# Reshaping a minibinder for a Streptomyces endonuclease domain protein

A loop tryptophan marks this site, with hydrophobic side chains and an acidic strand nearby. The target is a PD(D/E)XK endonuclease domain-containing protein from Streptomyces, possibly just one domain of it, and the binder is a helical minibinder of 92 residues.

Target sequence: MTSFQQRKAIGDAHERYVAEQLAGRGWEVDFWGQGQLSRALQCALRKTGSSIRWFPDLIAAKAKDLVLIDCKGGMTSRQTGRHAVERAAVVAHLQLVAWTQLPVYYVFDGLDARSPYDVLVAGQKGPHSIAGSGAPYVLISTQGARHFDDLFGTPDVAQLDIAS

Starting binder: MKKNMTIPQFKFDVYMELIQEIADYLLKTARKLLKQKNPSKDDFKELKDTFDELVEFYKKISKKYNQTDKKVIKSLNKASKELDKVEKKIFN

Predicted structure:
């Protein structure tokens, strides 16, 4: 990780990819309106100490289901076989599930989906910082992930090109 | 949160909770300034500017979703009144 701009670009691309994958499965997907807040309001929100500042990236709806999805692009080490999530985020997302009564999922590279509860139960405390971050992390094995299709359905592939 | 909620209604509710948290923080901070012997003009200016931006943000969201939240309006009014007291203490 050599710059903030590279990390942001990876995260933004993954977020769009996850949104596309959900849309292809019939979900109506909307982005959390993060660009709406001024710097002053973002600073004030941090000073409140409220968990709402951790609100997930995507809001997805299909039929009567509404789910919250936090996209974790570039947060997976192939060398160690582990995903990383900030500990504060896991705490906030567990509180968000309790508050909203809606499921929250992390979606890592490769559409590997985990709940904050999965991370709580199976995760291991990582060092205080990973990749230059000053925040403590929780590490969870890439093995045992819930399959994205089991959670969100299979892609709506109308048909392969059978006219050819 | 209500089941069967639409995405727009859910987003509005989340924005209202966010605005509520900031408004409560601004109110608390204004009361803290009011208790100081010589509250800082710079601190008041920063607080007032943030409050004005919060009010504009509320209006923007309220217009976007064509919906109001009376609890949030009440909290914004409380914060406004406390900021007026701080201003009066500093400049009068």
């Amino acid at each position: 990780m050599t710059s903030f701009q590279q990390r942001k670009a990876i995260g933004d691309a993954h977020e769009r990819y996850v949104a596309e994958q959900l849309a292809g499965r019939g979900w109506e997907v909307d982005f959390w309106g993060q660009g709406q807040l001024s710097r002053a309001l973002q600073c004030a929100l941090r000073k409140t100490g409220s968990s709402i500042r951790w609100f997930p990236d995507l809001i997805a709806a299909k039929a009567k289901d509404l789910v919250l999805i936090d996209c974790k692009g570039g947060m997976t080490s192939r060398q160690t076989g582990r995903h990383a999530v900030e500990r504060a985020a896991v705490v906030a997302h567990l509180q968000l599930v309790a508050w909203t009564q809606l499921p929250v999922y992390y979606v890592f590279d490769g559409l590997d989906a985990r709940s904050p509860y999965d991370v709580l139960v199976a995760g291991q405390k990582g060092p205080h910082s990973i990749a230059g971050s000053g925040a403590p992390y929780v590490l969870i094995s890439t093995q045992g992930a819930r399959h994205f299709d089991d959670l969100f359905g299979t892609p709506d592939v109308a048909q392969l090109d059978i006219a050819s | 949160m209500k089941k069967n909620m639409t995405i727009p209604q859910f987003k509005f509710d989340v924005y209202m909770e966010l605005i509520q948290e900031i408004a409560d923080y601004l109110l608390k901070t204004a009361r803290k300034l009011l208790k100081q012997k010589n509250p800082s003009k710079d601190d008041f200016k920063e607080l007032k500017d943030t409050f004005d931006e919060l009010v504009e943000f509320y209006k923007k969201i309220s217009k976007k979703y064509n919906q109001t939240d009376k609890k949030v309006i009440k909290s914004l009014n409380k914060a406004s009144k406390e900021l007026d007291k701080v201003e009066k203490k500093i400049f009068n």

Nothing here is measured in the laboratory: all structures and binding outcomes are computed. Each round alters the working design, the best binder so far, and its changes are dropped unless stated otherwise.

## Round 1: p.Thr50Phe + p.Phe57Ile

In binder helix 2, Thr50 grazes target Ala40, Leu41 and Ala44, while Phe57 rests on target Gln36, Leu37 and Leu41. What happens with phenylalanine at 50 and isoleucine at 57?

Predicted binding is much weaker. Ile57 keeps only target Leu41 and Phe50 merely brushes Ala40, so the new ring apparently cannot replace the old.

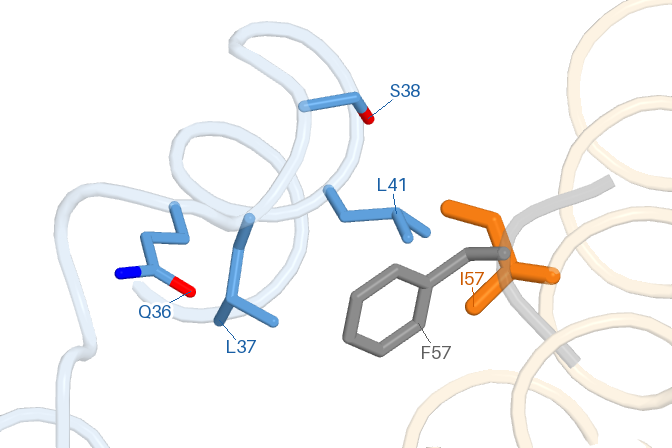
Binder p.Phe57Ile near target Gln36, Leu37 and Leu41, with the old side chain gray, the new orange and target residues blue. In every panel, a dashed line is a polar contact in that particular model; a bond that most other predictions lack is treated as absent in the text.

## Round 2: p.Ile7Phe + p.Lys11Ile

In binder helix 1, Ile7 covers target Glu28, Asp30, Ile59 and Ala61. Lys11 touches target Ile59, forms a salt bridge with Asp30 and hydrogen-bonds to the Phe31 backbone. How do phenylalanine and isoleucine compare?

They are expected to hurt. Both touch target Ile59, and Phe7 reaches Leu66, but lysine's polar bonds disappear, a likely cost.

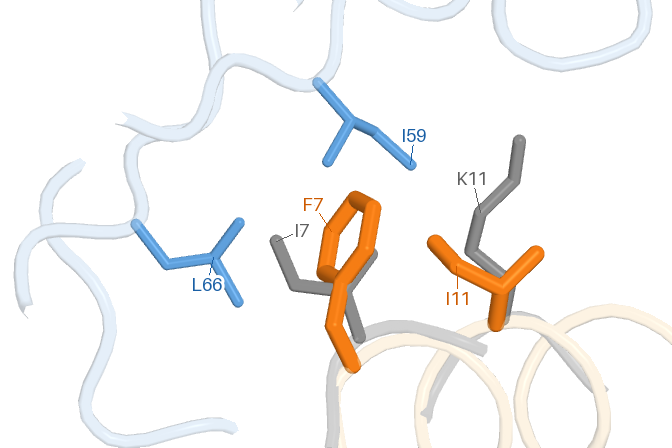
Binder p.Ile7Phe + p.Lys11Ile near target Ile59 and Leu66, with the old binder overlaid on the new pose.

## Round 3: p.Ile22Tyr + p.Lys64Leu

Binder Ile22 sits against target Leu45, and binder Lys64 skims target Gln36. What do tyrosine and leucine bring?

This variant is predicted to bind much more weakly. Leu64 stays marginal, while Tyr22 trades target Leu45 for Ala44 and Thr48, perhaps because its ring fits poorly.

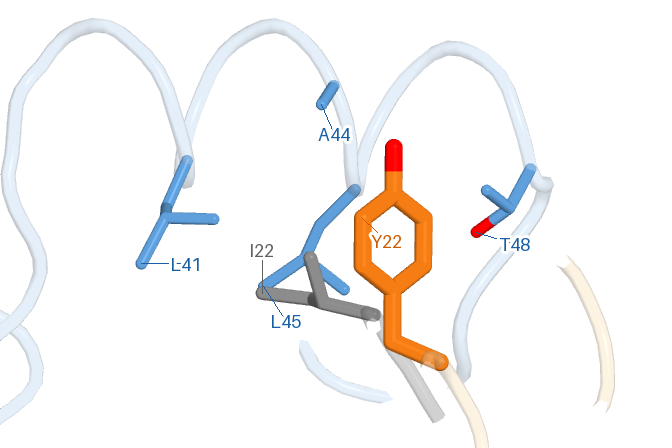
Binder p.Ile22Tyr near target Ala44, Leu45 and Thr48.

## Round 4: p.Glu21Lys + p.Ile22Arg

Binder Glu21 meets target Ser50, and Ile22 meets target Leu45. What if both become positively charged?

A far weaker binder is expected. Its placement on the target is too uncertain for contacts to explain why.

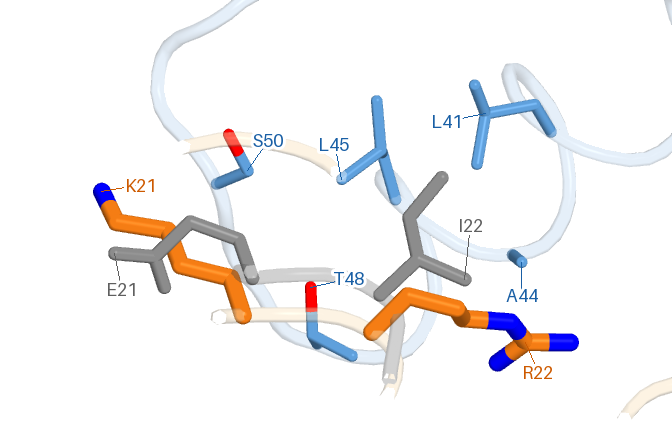
Binder p.Glu21Lys + p.Ile22Arg with target Leu45, Thr48 and Ser50.

## Round 5: p.Asn4Gln + p.Ile22His

Binder loop residue Asn4 scarcely reaches target Lys64, while Ile22 leans on target Leu45. How do glutamine and histidine fare?

Predicted binding is weaker. Gln4 remains peripheral. His22 touches target Ala44 and Leu45 and hydrogen-bonds to the Leu41 and Leu45 backbones, which may not repay burying a polar ring.

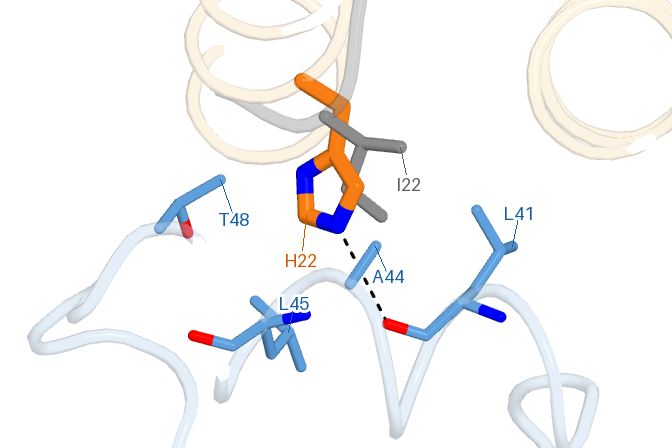
Binder p.Ile22His near target Leu41, Ala44 and Leu45.

## Round 6: p.Met5Trp + p.Val14Phe

Binder Met5 brushes target Leu66, and Val14 nestles among target Trp32, Ile52 and Phe55. What follows when both turn aromatic?

Predicted binding is about the same. Trp5 finds target Thr100 and Leu102, and Phe14 adds target Leu96 and Trp99. More contact does not guarantee a gain.

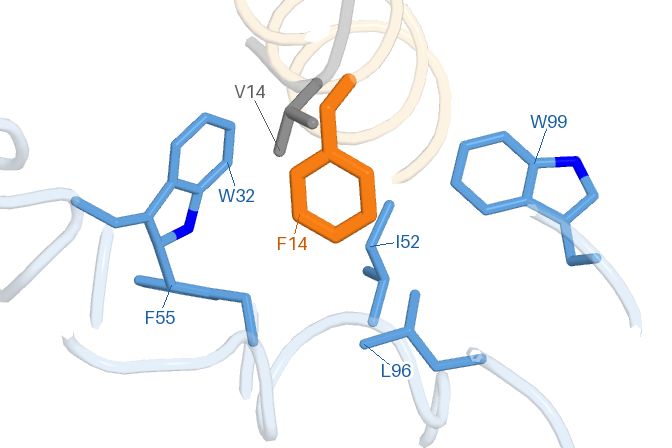
Binder p.Val14Phe among target Trp32, Ile52, Phe55, Leu96 and Trp99.

## Round 7: p.Tyr15Arg + p.Lys60Asn

Binder Tyr15 lies against target Trp32, and Lys60 grazes target Gln36. Do arginine and asparagine make a difference?

Hardly any is predicted. Arg15 retains target Trp32 and hydrogen-bonds to the Phe31 backbone, while Asn60 has no lasting contact. The tyrosine ring seems dispensable.

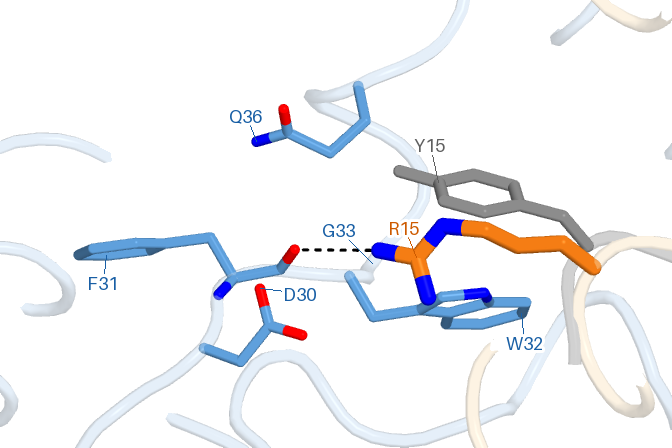
Binder p.Tyr15Arg near target Phe31 and Trp32.

## Round 8: p.Lys11His + p.Glu53Thr

Binder Lys11 bonds to target Asp30 and Phe31, while Glu53 hydrogen-bonds to target Ser38 and touches Leu41. What about the shorter histidine and threonine?

The pair is expected to hurt. His11 touches target Asp30 and Ile59, and Thr53 keeps target Leu41, but both lose their polar bonds, plausibly through insufficient reach.

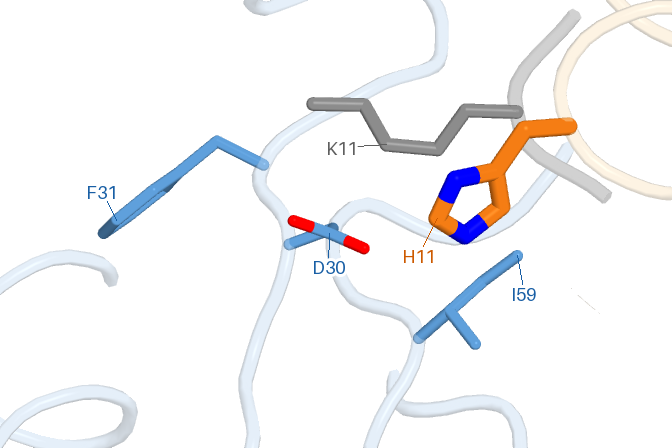
Binder p.Lys11His near target Asp30, Phe31 and Ile59.

## Round 9: p.Asn4Met + p.Leu18Gly

Binder Asn4 skims target Lys64, whereas Leu18 contacts target Trp32, Leu37 and Leu45. Where do methionine and glycine lead?

The design is predicted to bind more weakly. Met4 finds no stable partner, and Gly18 hardly reaches the target. Glycine probably leaves a gap and may loosen the helix.

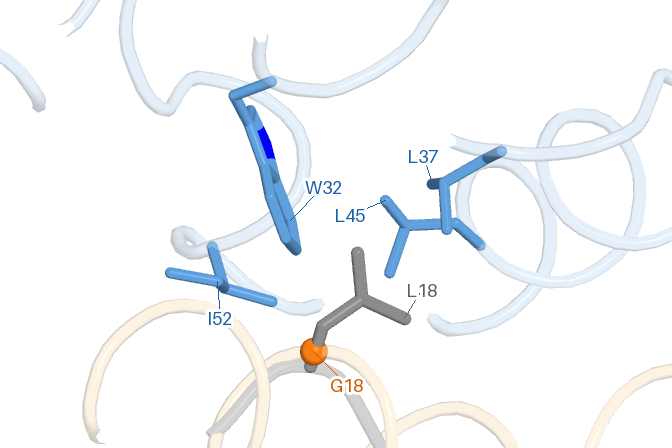
Binder p.Leu18Gly among target Trp32, Leu37, Leu45 and Ile52.

## Round 10: p.Glu21Asp + p.Glu53Gln

Binder Glu21 touches target Ser50, and Glu53 engages target Ser38 and Leu41. What comes of shortening the first and neutralizing the second?

The variant is predicted to bind more tightly and becomes the working design. Asp21 adds target Thr48 and a hydrogen bond to Ser50, while Gln53 preserves its predecessor's contacts. Binder Tyr15 also gains a hydrogen bond to the target Trp32 backbone. Better polar fit may contribute, but neither change can be credited alone.

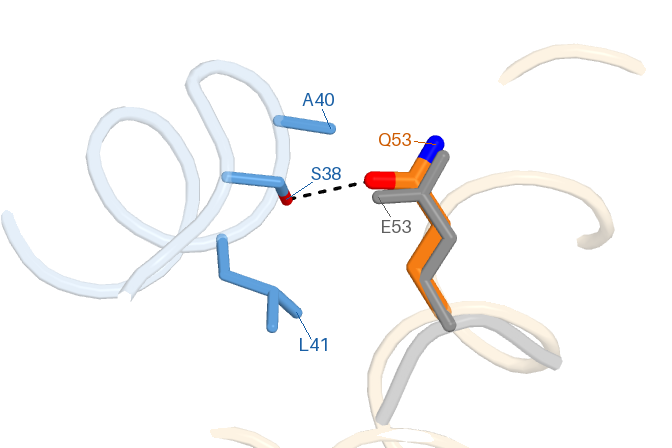
Binder p.Glu53Gln near target Ser38, Ala40 and Leu41.

## Round 11: p.Val14Tyr + p.Leu18Ile

Binder Val14 now contacts target Trp32, Ile52, Phe55 and Trp99, and Leu18 contacts target Leu37, Leu45 and Ile52. How do tyrosine and isoleucine perform?

A weaker binder is expected. Tyr14 adds target Leu96 and a hydrogen bond to the Ile52 backbone, and Ile18 adds target Phe55, which binder Phe10 loses. Crowding is one possible cause.

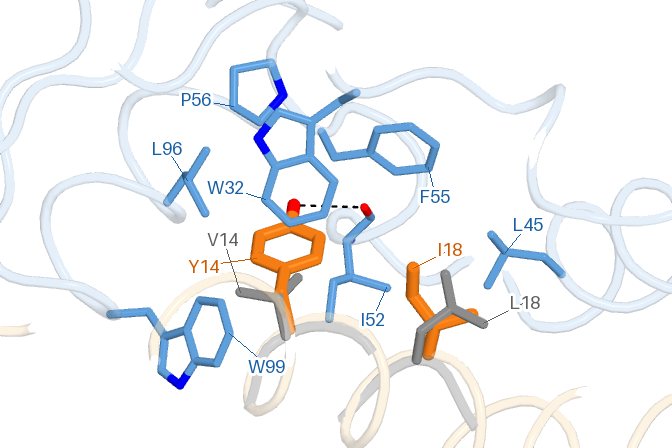
Binder p.Val14Tyr + p.Leu18Ile near target Trp32, Ile52, Phe55 and Leu96.

## Round 12: p.Lys11Trp + p.Ile22Met

Binder Lys11 bonds to target Asp30 and Phe31, and Ile22 rests on target Leu41 and Leu45. What do tryptophan and methionine offer?

Predicted binding is weaker. Met22 keeps both leucines. Trp11 spreads onto target Phe55 and hydrogen-bonds to Asp30, perhaps too little to replace the salt bridge and backbone bond.

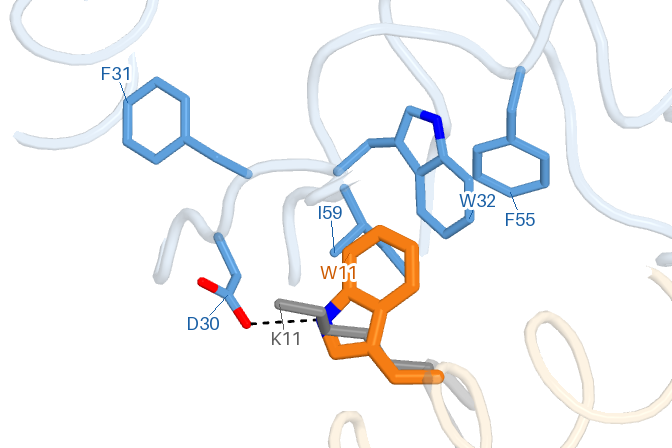
Binder p.Lys11Trp near target Asp30, Phe31, Trp32 and Phe55.

## Round 13: p.Lys11Tyr + p.Val14Trp

Binder Lys11 pairs with target Asp30, and Val14 touches both target Trp32 and Trp99. What if tyrosine and tryptophan take over?

They are expected to hurt greatly. Tyr11 hydrogen-bonds to target Asp30 without pairing charges, and Trp14 gains target Leu96 but loses both tryptophans. Either loss could matter.

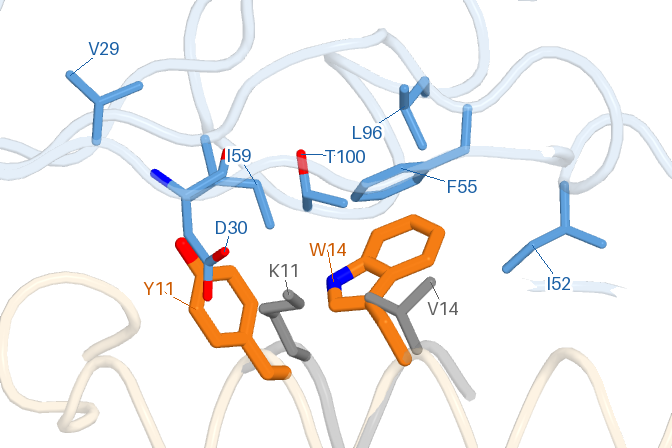
Binder p.Lys11Tyr + p.Val14Trp near target Asp30, Ile52, Phe55 and Leu96.

## Round 14: p.Phe10Tyr + p.Asp21Thr

Binder Phe10 sits among target Phe55, Ile59, Leu66, Leu68, Thr100 and Leu102, while Asp21 hydrogen-bonds to target Ser50. How are two hydroxyl-bearing replacements received?

Predicted binding is far weaker. Tyr10 retains only target Leu66 and Leu102, suggesting that this oily pocket disfavors a hydroxyl. Thr21 touches target Leu45, Thr48 and Ile52 but loses Ser50.

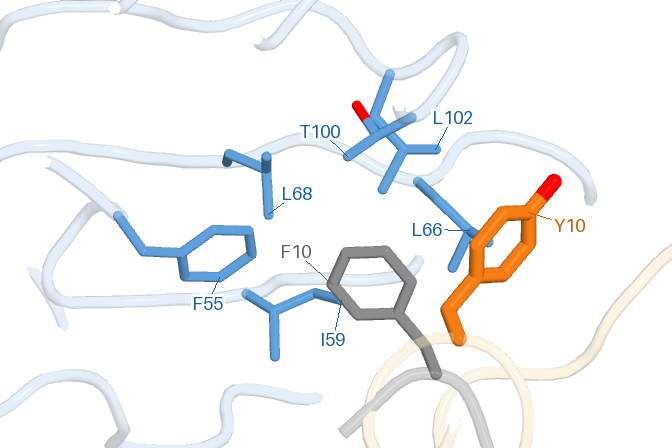
Binder p.Phe10Tyr with target Phe55, Ile59, Leu66, Leu68 and Leu102.

## Round 15: p.Phe10Ala + p.Tyr15Met

Binder Phe10 occupies that pocket, and Tyr15 touches and hydrogen-bonds to target Trp32. What results from alanine and methionine?

This design is predicted to bind more weakly. Met15 keeps target Trp32 without the bond, and Ala10 only grazes target Leu66. The vacated pocket is the likelier cost.

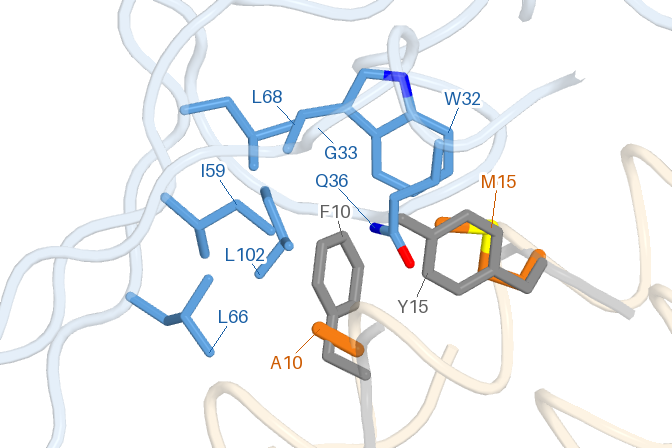
Binder p.Phe10Ala + p.Tyr15Met near target Trp32, Ile59 and Leu66.

## Round 16: p.Lys45Arg + p.Gln67Asn

Neither binder Lys45, in helix 2, nor Gln67, in a loop, consistently touches the target. Do arginine and asparagine matter there?

Predicted binding is essentially unchanged, as seems reasonable for conservative replacements that also stay off the interface.

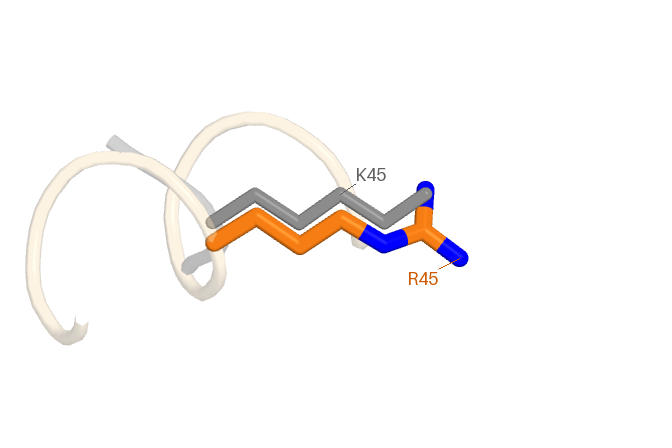
Binder p.Lys45Arg, with no target residue near enough to draw.

## Round 17: p.Tyr15Ser + p.Lys85Glu

Binder Tyr15 contacts target Trp32 and its backbone, while Lys85, in helix 3, has no regular target partner. What do serine and glutamate do?

They are expected to help, and both join the working design. Ser15 only brushes target Trp32, and Glu85 stays off the interface, so the contacts do not explain the gain.

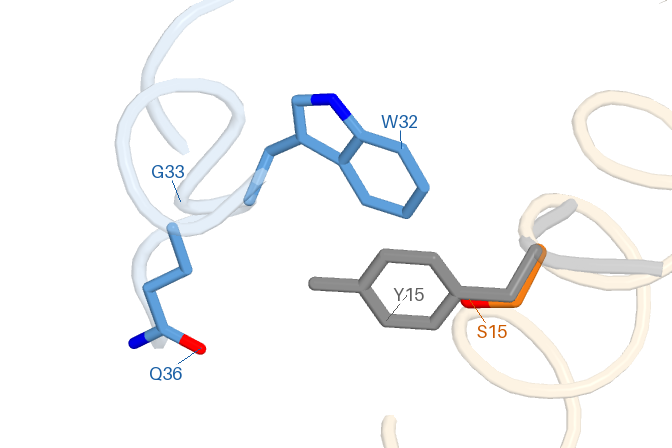
Binder p.Tyr15Ser near target Trp32, Gly33 and Gln36.

## Round 18: p.Ile7Phe + p.Phe10Ser

Binder Ile7 spans target Glu28, Asp30 and Ile59 through Ala61, beside the pocket holding binder Phe10. What happens with phenylalanine at 7 and serine at 10?

A much weaker binder is expected. The binder shifts, Phe7 meets target Leu102, and Ser10 makes no lasting contact, suggesting that helix 1 has lost an anchor.

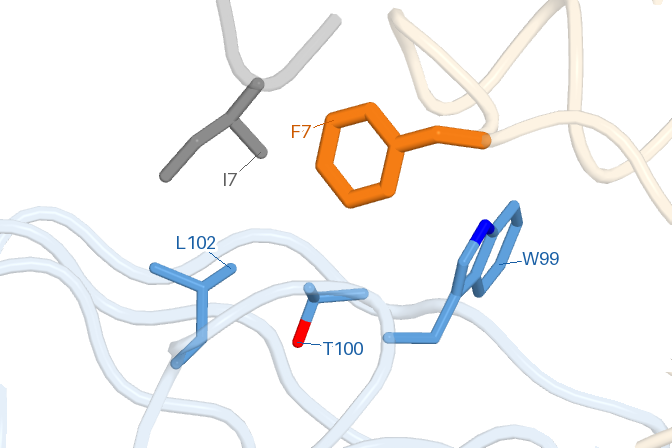
Binder p.Ile7Phe near target Trp99, Thr100 and Leu102, with the old binder overlaid on the new pose.

## The resulting design

The best design carries p.Tyr15Ser + p.Glu21Asp + p.Glu53Gln + p.Lys85Glu. It is predicted to bind much more tightly than the starting binder, with a confidently modelled interface.

Final binder: MKKNMTIPQFKFDVSMELIQDIADYLLKTARKLLKQKNPSKDDFKELKDTFDQLVEFYKKISKKYNQTDKKVIKSLNKASKELDEVEKKIFN

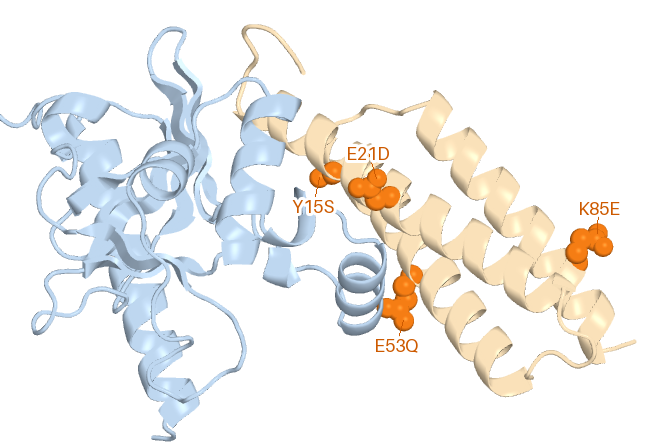
The final complex, with the target pale blue, the binder pale orange and side chains differing from the start as orange spheres.

## What this target wants

Because changes come in pairs, preferences at single positions are inferences. The predictions favor a hydrophobic face on binder helix 1, with Phe10 in the target's oily pocket and aliphatic side chains at 7, 14, 18 and 22, though phenylalanine appears tolerable at 14. From helix 2, binder Phe57 covers target Leu37 and Leu41.

Around this core, they favor binder Lys11 for target Asp30 and the Phe31 backbone, binder Asp21 for target Ser50, and binder Gln53 for target Ser38. Binder position 15 can be small and polar.

They argue against shrinking or hydroxylating binder Phe10, giving up the salt bridge at 11, or placing tyrosine or tryptophan at 14, glycine at 18, or rings or positive charge at 22.